Mutating an antibody against Stage III sporulation protein D

The target was Stage III sporulation protein D from Eubacteriales: MNDYIEARVKEVAQYIIDTDATVREAAKKFGVGRNTIYLDITERLKEINPLMQAEISLILKSHKSEMHIRGGISTKSKFKGGQSL

The starting antibody Fv, with heavy (H:) and light (L:) chains each numbered sequentially, was: VH: QVQLVQSGGGVVQPRRSLRLSCAASGFTLSEFDMHWVRQAPGKGLEWVAVILAYTGKKYYADSVKGRFTVSRDNSKNTLYLQMNSLRAEDTSVYYCARLSVPVDEPRTPSFYLDTWGQGTLVTVSS VL: QPVLTQPPSASGSPGQRVTISCSGSSSDTGGLYINWYQQLPGTAPKLLIYSNNKRASGVPDRFSGSKSGTSASLAISGLQSEDEAVYYCAAVVLGGSIWMVFGGGTKLTVL

Backbone model:
């Protein structure tokens, strides 16, 4: 991992920790794709600071859980196979 | 060298409060997840609480939620456990411990308590 | 959340090999890394094995760990009187209601 990628990974990680940001919000903030942010804060961050990455993974899970709760209500309403729309 | 030195135990009556201290040396406390683990006399180990390194978020075992608070003072490099509304079943030796990771295998999602304090006895007796 | 089950006791004679088991209660324990802690009488627990099979610093190579599926094992070869202790298996569970799960402990007696 080169030095400028390592610096970006640290900045992205710190931003998410400080602000509880989603991957989408971080992508917008840093002007890069969502896949780049995701790779930065998962695989790349593990090599730099595994404990920090573990906390990031909890933050990401909390956003996914909230998304699943909202999506679950919406999904129940949208299903046609015997379910209401 | 990495060390955790505990203090603040004792005998207290039920429904009273006690604060435990865990002073760290040889490392920066706020760079590690810090745990409290307890052991009732003649019994096994039971996880109590954690404070996370970077977010500072706190999590508790169901048996102590709402009664115990973990905290840290980074200027003193010291971890605390505030124990309120104490019950007889809280009688235990309380350990603070540092969570670590395999530094030479950073992609391995393995976590373990690599350093423990010496333990502090809390006896809740009516 | 997982439960880790250990036999309450084990014994062996000096120089023998003893094995302590640690059984997971659910299929989710198959993906967990198992650690082992040694608690000598009157002392705090000490890390012995991490990541299923890796020895902590200063731990003799007569201590070894293994894991297959939901079962883990601690083996102590060349048993010595100072090995008399309680041994706990444990796992860290990220994002669970309990962050650290301990087995009930196995009291090892050296005969």
């Amino acid at each position: 991992m080169n030095d400028y990628i390592e610096a970006r990974v640290k900045e992205v990680a710190q931003y998410i920790i400080d602000t509880d940001a989603t991957v989408r919000e971080a992508a917008k903030k840093f002007g890069v794709g969502r896949n780049t942010i995701y790779l930065d804060i998962t695989e790349r961050l593990k090599e730099i600071n595994p404990l920090m990455q573990a906390e990031i993974s909890l933050i990401l899970k909390s956003h996914k859980s909230e998304m699943h709760i909202r999506g679950g209500i919406s999904t129940k309403s949208k299903f046609k196979g015997g379910q209401s729309l | 060298q990495v060390q955790l030195v505990q203090s603040g135990g004792g005998v207290v009556q039920p429904r009273r409060s006690l604060r435990l201290s865990c002073a760290a040396s040889g490392f920066t406390l706020s760079e590690f997840d810090m745990h409290w683990v307890r052991q009732a006399p003649g019994k096994g180990l039971e996880w109590v609480a954690v404070i996370l390194a970077y977010t500072g978020k706190k999590y508790y075992a169901d048996s102590v939620k709402g009664r115990f608070t973990v905290s840290r003072d980074n200027s003193k490099n010291t971890l605390y456990l505030q124990m309120n509304s104490l019950r007889a079943e809280d009688t235990s030796v309380y350990y603070c411990a540092r969570l670590s990771v395999p530094v030479d295998e950073p992609r391995t999602p393995s976590f373990y308590l690599d350093t423990w304090g010496q333990g502090t006895l809390v006896t809740v007796s009516s | 959340q997982p439960v880790l089950t250990q036999p309450p006791s084990a014994s062996g004679s000096p120089g023998q090999r003893v094995t302590i088991s640690c059984s997971g209660s659910s299929s989710d324990t198959g993906g967990l890394y198992i650690n082992w802690y040694q608690q000598l009488p009157g002392t705090a627990p000490k890390l012995l094995i991490y990541s299923n099979n890796k020895r902590a610093s200063g731990v003799p190579d007569r201590f070894s760990g293994s894991k297959s599926g939901t079962s883990a094992s601690l083996a102590i070869s060349g048993l010595q009187s100072e090995d008399e202790a309680v041994y706990y298996c444990a796992a860290v569970v990220l994002g669970g209601s309990i962050w650290m799960v301990f087995g009930g402990g196995t009291k090892l007696t050296v005969l």

Every structure and every effect on binding described here came from computation, with nothing measured in an experiment.

The first variant put histidine in place of H:Phe111, in CDR-H3, and the predicted effect was strongly negative. The phenylalanine had rested against the target's Leu51 and Ala54, two nonpolar helix residues. With histidine, the complex could not be modelled reliably. A smaller, more polar ring probably suited that surface poorly, and the starting design remained the parent.

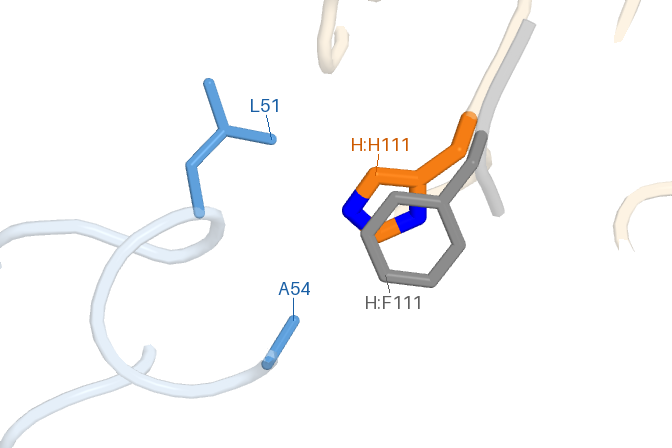
Histidine in place of H:Phe111, overlaid on the parent's pose near the target's Leu51 and Ala54, with the old side chain gray, the new one orange and target residues blue. The close-ups each come from a single predicted structure, whose polar contacts are dashed; only those that persist from model to model count as bonds in the text.

Leucine in place of H:Tyr54, in CDR-H2, was far inferior by the score. The tyrosine had contacted the target's Ile17, Asn49, Leu51, Met52 and Glu55, with a hydrogen bond to Asn49 and another from its backbone to Glu55. Leucine has neither the broad ring nor the hydroxyl, which may explain why no trustworthy binding arrangement emerged.

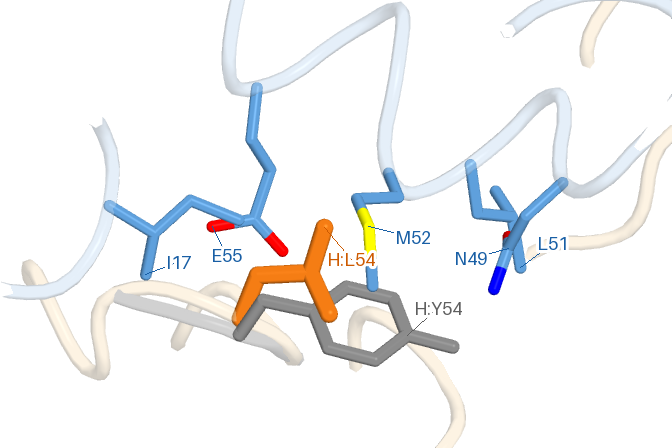
Leucine in place of H:Tyr54, superimposed on the parent's pose with the target's Ile17, Asn49, Leu51, Met52 and Glu55.

Threonine in place of H:Asp33, in CDR-H1, was predicted to be beneficial. The aspartate had held a negative charge close to the target's Glu55, which is also negative. The uncharged threonine only grazed that glutamate, so the benefit probably came from relieving repulsion. This variant became the parent.

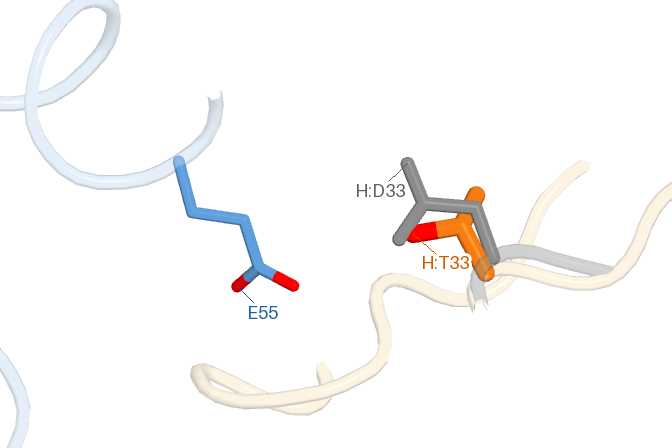
Threonine in place of H:Asp33, beside the target's Glu55.

With leucine in place of H:Arg107, in CDR-H3, the predicted effect was neutral. Arginine had formed salt bridges with the target's Glu43 and Glu47, whereas leucine lay against Lys46 and Glu47. Salt bridges often contribute little overall, because charged groups must give up water to form them, and that may have applied here. The parent kept its arginine.

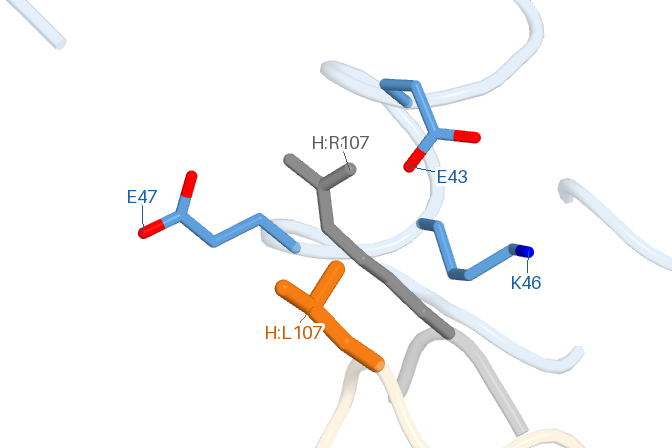
Leucine in place of H:Arg107, with the target's Glu43, Lys46 and Glu47.

Glutamine in place of H:Tyr54 brought a large predicted loss. The tyrosine's contacts with the target's Ile17, Asn49, Leu51, Met52 and Glu55 gave way to a model too uncertain to interpret. Glutamine can form hydrogen bonds, but a flexible polar chain was apparently no better a substitute for the ring than leucine had been.

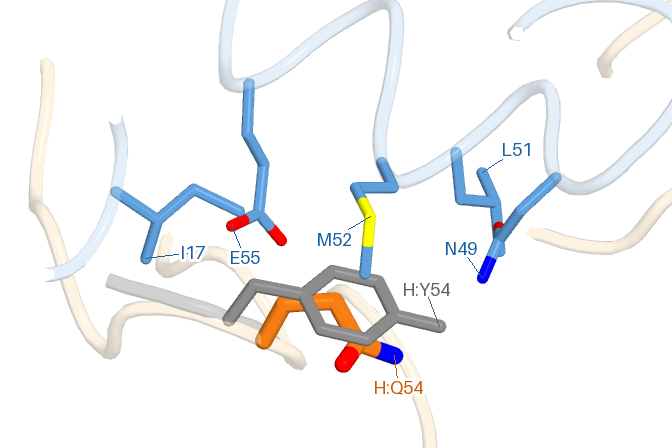
Glutamine in place of H:Tyr54, among the target's Ile17, Asn49, Leu51, Met52 and Glu55.

Leucine in place of H:Phe111 was predicted to be strongly deleterious. In this parent the phenylalanine lay on the target's Ala54; leucine met Leu51 instead, and H:Tyr54 no longer pressed against the target's Asn49. Taken with the histidine result, this suggested that the position needed a large nonpolar ring, and that hydrophobicity alone was insufficient.

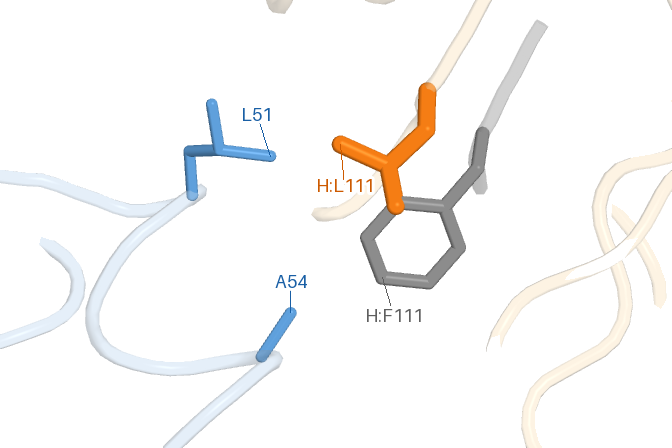
Leucine in place of H:Phe111, next to the target's Leu51 and Ala54.

Serine in place of H:Arg107 left the score essentially unchanged. The salt bridges to the target's Glu43 and Glu47 disappeared, leaving only a faint contact with Lys46. Since a small polar residue served about as well as leucine or arginine, this side chain probably added little to predicted binding. The mutation was not retained.

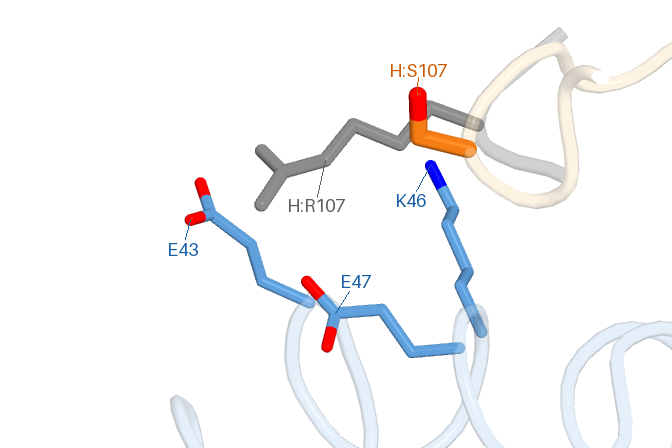
Serine in place of H:Arg107, with the target's Glu43, Lys46 and Glu47.

For tyrosine in place of H:Pro109, in CDR-H3, the predicted effect was positive. Proline had made no consistent contact with the target, while tyrosine reached Lys46, Gln53 and Ala54 on its helical surface. The long aromatic side chain seems to have covered an area that the compact proline left unused. It was carried forward alongside H:Thr33 in the new parent.

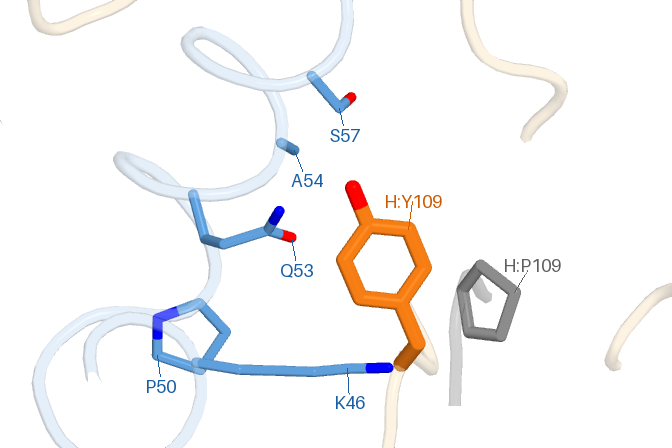
Tyrosine in place of H:Pro109, with the target's Lys46, Pro50, Gln53, Ala54 and Ser57.

Histidine in place of H:Tyr54 was inferior to the parent by the score. It preserved the hydrogen bond to the target's Asn49, the backbone bond to Glu55 and the packing against Met52 and Glu55, and even added a hydrogen bond to Glu55. However, it lost the tyrosine's contacts with Ile17 and Leu51. The extra polar interaction apparently could not make up for that nonpolar coverage.

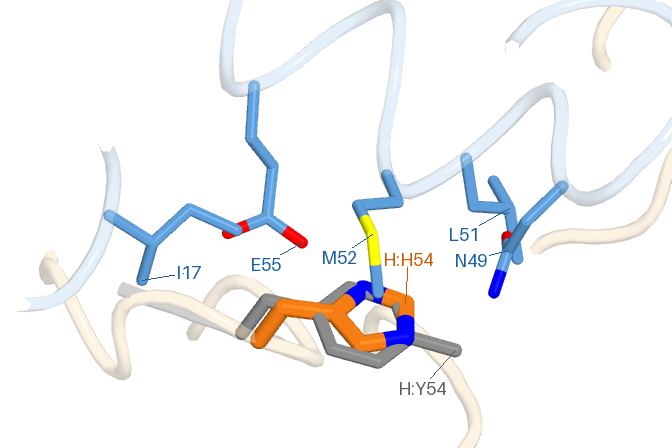
Histidine in place of H:Tyr54, surrounded by the target's Ile17, Asn49, Leu51, Met52 and Glu55.

Serine in place of L:Gly95, in CDR-L3, was predicted to be neutral. Glycine had only brushed the target's Leu58 and Lys61, and serine made no lasting contact at all. There seemed to be little to lose at this edge of the interface, and the parent stayed as it was.

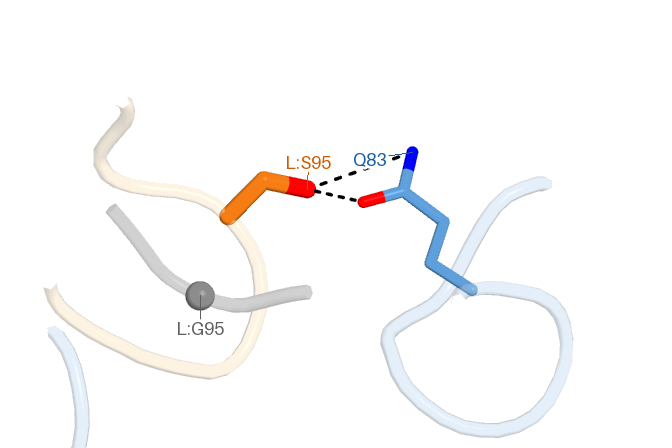
Serine in place of L:Gly95, with the parent laid onto the variant's pose and the target's Gln83 drawn.

With lysine in place of H:Thr55, in CDR-H2, the predicted effect was strongly negative. Threonine had nestled against the target's Ile17 and Glu55, hydrogen bonding to the glutamate through both side chain and backbone. Lysine instead lay against the target's Asp18 and bonded to its backbone, and the antibody shifted. H:Thr33 picked up hydrogen bonds to Glu55 and contact with Leu58, but H:Leu52 and H:Ala53 lost their hold on Glu55, and H:Tyr54 lost its bond to Asn49. Although a positive charge might look attractive beside a glutamate, the long chain probably could not fit where threonine had.

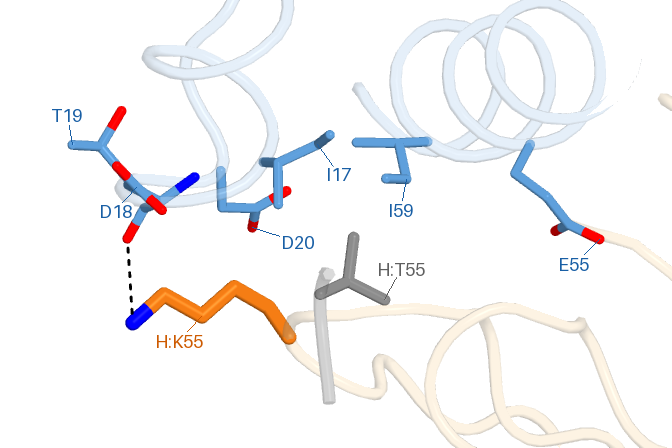
Lysine in place of H:Thr55, with the target's Ile17, Asp18, Thr19, Asp20, Glu55 and Ile59.

Glutamine in place of H:Tyr54, now tested in the parent carrying H:Tyr109, was far inferior by the score. This time the contacts could be read. Glutamine still met the target's Ile17, Met52 and Glu55 and kept the backbone bond, but it lost Leu51 and all contact with Asn49. A new contact between H:Phe111 and the target's Pro50 did not compensate. Tyrosine appeared to be the only residue tried here that could span the whole site.

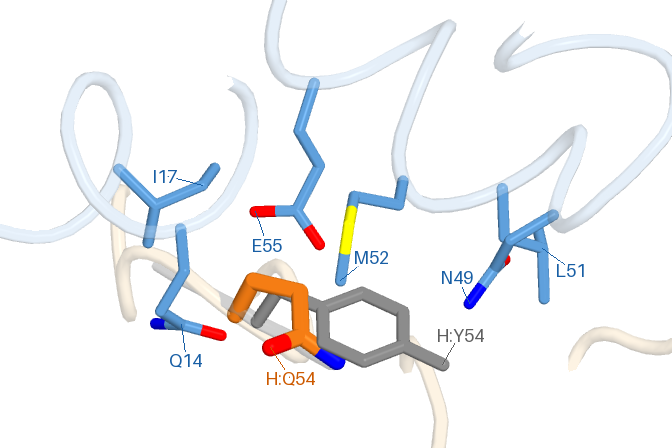
Glutamine in place of H:Tyr54, with the target's Gln14, Ile17, Asn49, Leu51, Met52 and Glu55.

Methionine in place of H:Val101, in CDR-H3, produced a predicted loss. Both residues sat against the target's Pro50 and Leu51, but with methionine the antibody moved on the target, and H:Arg107 came into contact with Pro50. The contacts alone did not explain the loss, though the shift hinted that the flexible chain seated the loop less well.

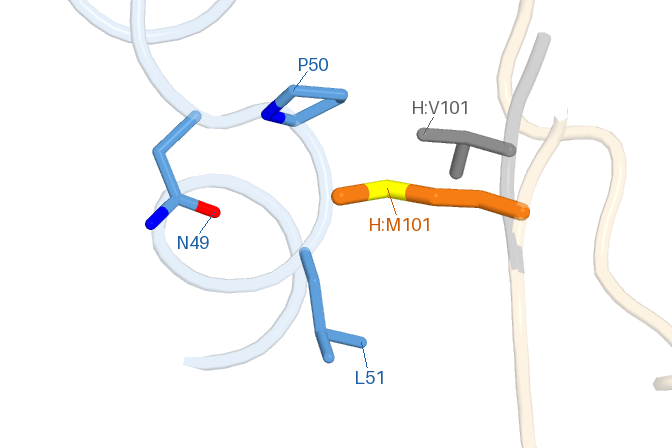
Methionine in place of H:Val101, near the target's Asn49, Pro50 and Leu51.

Tyrosine in place of H:Val101 produced a predicted gain. It contacted the same target residues as valine, Pro50 and Leu51, while H:Tyr109 and H:Phe111 both gained contact with Pro50 and H:Phe111 let go of Ala54. Three aromatic side chains now gathered around the target's proline, whose ring tends to stack well against aromatic faces. Given the methionine result, shape probably mattered more than added bulk. This variant became the parent.

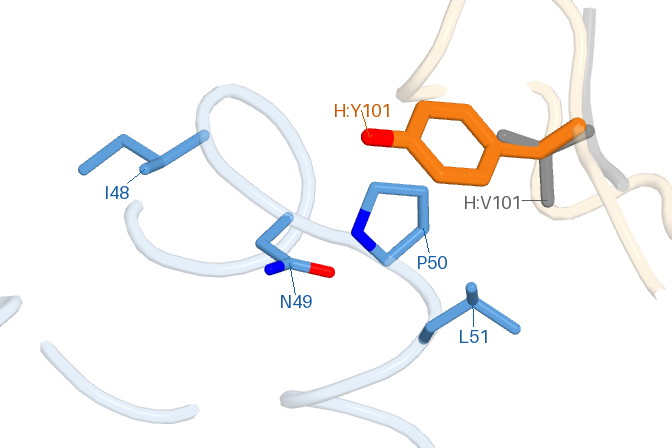
Tyrosine in place of H:Val101, with the target's Ile48, Asn49, Pro50 and Leu51.

Serine in place of H:Pro106, in CDR-H3, was predicted to be deleterious. Proline had leaned on the target's Glu47 and Pro50; serine kept Pro50 and hydrogen bonded to the backbone of Glu47. Elsewhere, H:Thr33 gained contact with the target's Leu51, H:Phe111 regained Ala54 and H:Tyr101 bonded to Asn49, but packing was lost between H:Thr55 and Glu55, H:Leu99 and Leu51, and H:Tyr109 and Pro50. Such scattered changes suggested that the rigid proline had helped hold the loop in shape.

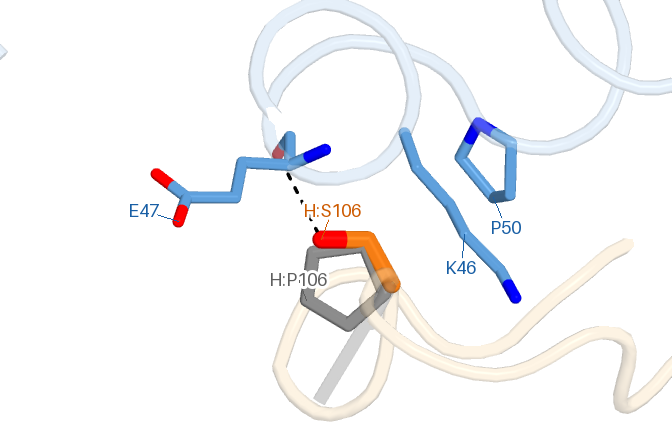
Serine in place of H:Pro106, beside the target's Lys46, Glu47 and Pro50.

Valine in place of L:Gly95 had no clear predicted effect. Glycine made no stable contact in this parent, and valine merely skimmed the target's Lys61. Like serine, it probably sat too far out to matter, and it was not adopted.

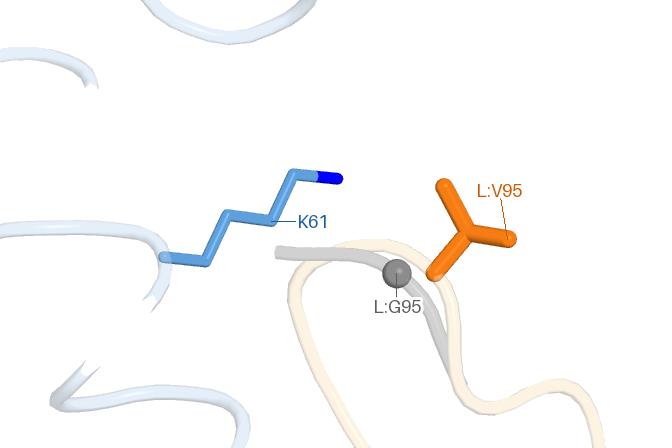
Valine in place of L:Gly95, near the target's Lys61.

Methionine in place of H:Leu99, in CDR-H3, was level with the parent by the score. Leucine had packed against the target's Leu51, which methionine hardly reached. Meanwhile L:Leu94 gained contact with the target's Ala54, and L:Trp99 with Leu58. These changes may have offset one another, and the leucine stayed.

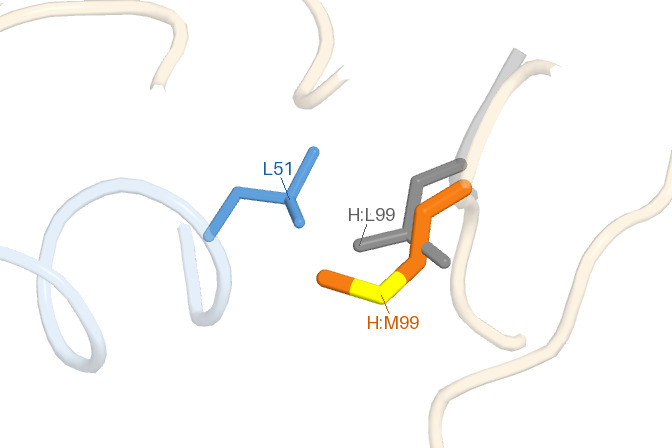
Methionine in place of H:Leu99, next to the target's Leu51.

The best design overall carried three mutations: threonine in place of H:Asp33, tyrosine in place of H:Val101 and tyrosine in place of H:Pro109. It was far superior to the start by the score, and its interface was modelled with confidence. Its sequence was: VH: QVQLVQSGGGVVQPRRSLRLSCAASGFTLSEFTMHWVRQAPGKGLEWVAVILAYTGKKYYADSVKGRFTVSRDNSKNTLYLQMNSLRAEDTSVYYCARLSYPVDEPRTYSFYLDTWGQGTLVTVSS VL: QPVLTQPPSASGSPGQRVTISCSGSSSDTGGLYINWYQQLPGTAPKLLIYSNNKRASGVPDRFSGSKSGTSASLAISGLQSEDEAVYYCAAVVLGGSIWMVFGGGTKLTVL

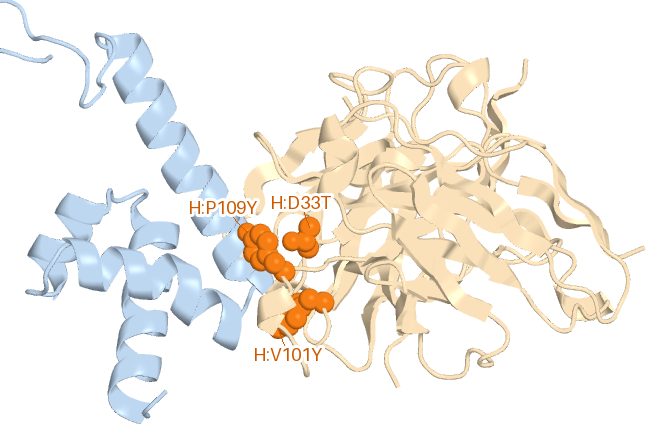
The whole final complex, with the target pale blue, the antibody pale orange and the side chains that differ from the start as orange spheres.

On this target, the predictions favored aromatic coverage of Pro50, Leu51 and the nearby helical surface. H:Tyr101 and H:Phe111 covered the proline and leucine, while H:Tyr109 extended across the target's Lys46, Pro50, Gln53 and Ala54 and hydrogen bonded to Gln53. H:Pro106 was preferred to serine in the same loop. In CDR-H2, the predictions favored H:Tyr54 for combining broad packing with a hydrogen bond to the target's Asn49, and the short H:Thr55 for fitting against Ile17 and bonding to Glu55. Near that glutamate, uncharged H:Thr33 was preferred to aspartate.

The changes predicted to weaken binding were smaller or nonaromatic replacements for H:Tyr54 and H:Phe111, a long lysine at H:55, methionine at H:101 and serine at H:106. The substitutions tried at H:107, H:99 and L:95 made little difference. Overall, the predictions favored well-fitted rings on the target's nonpolar patch, intact hydrogen bonds to Asn49 and Glu55, and no negative charge beside Glu55.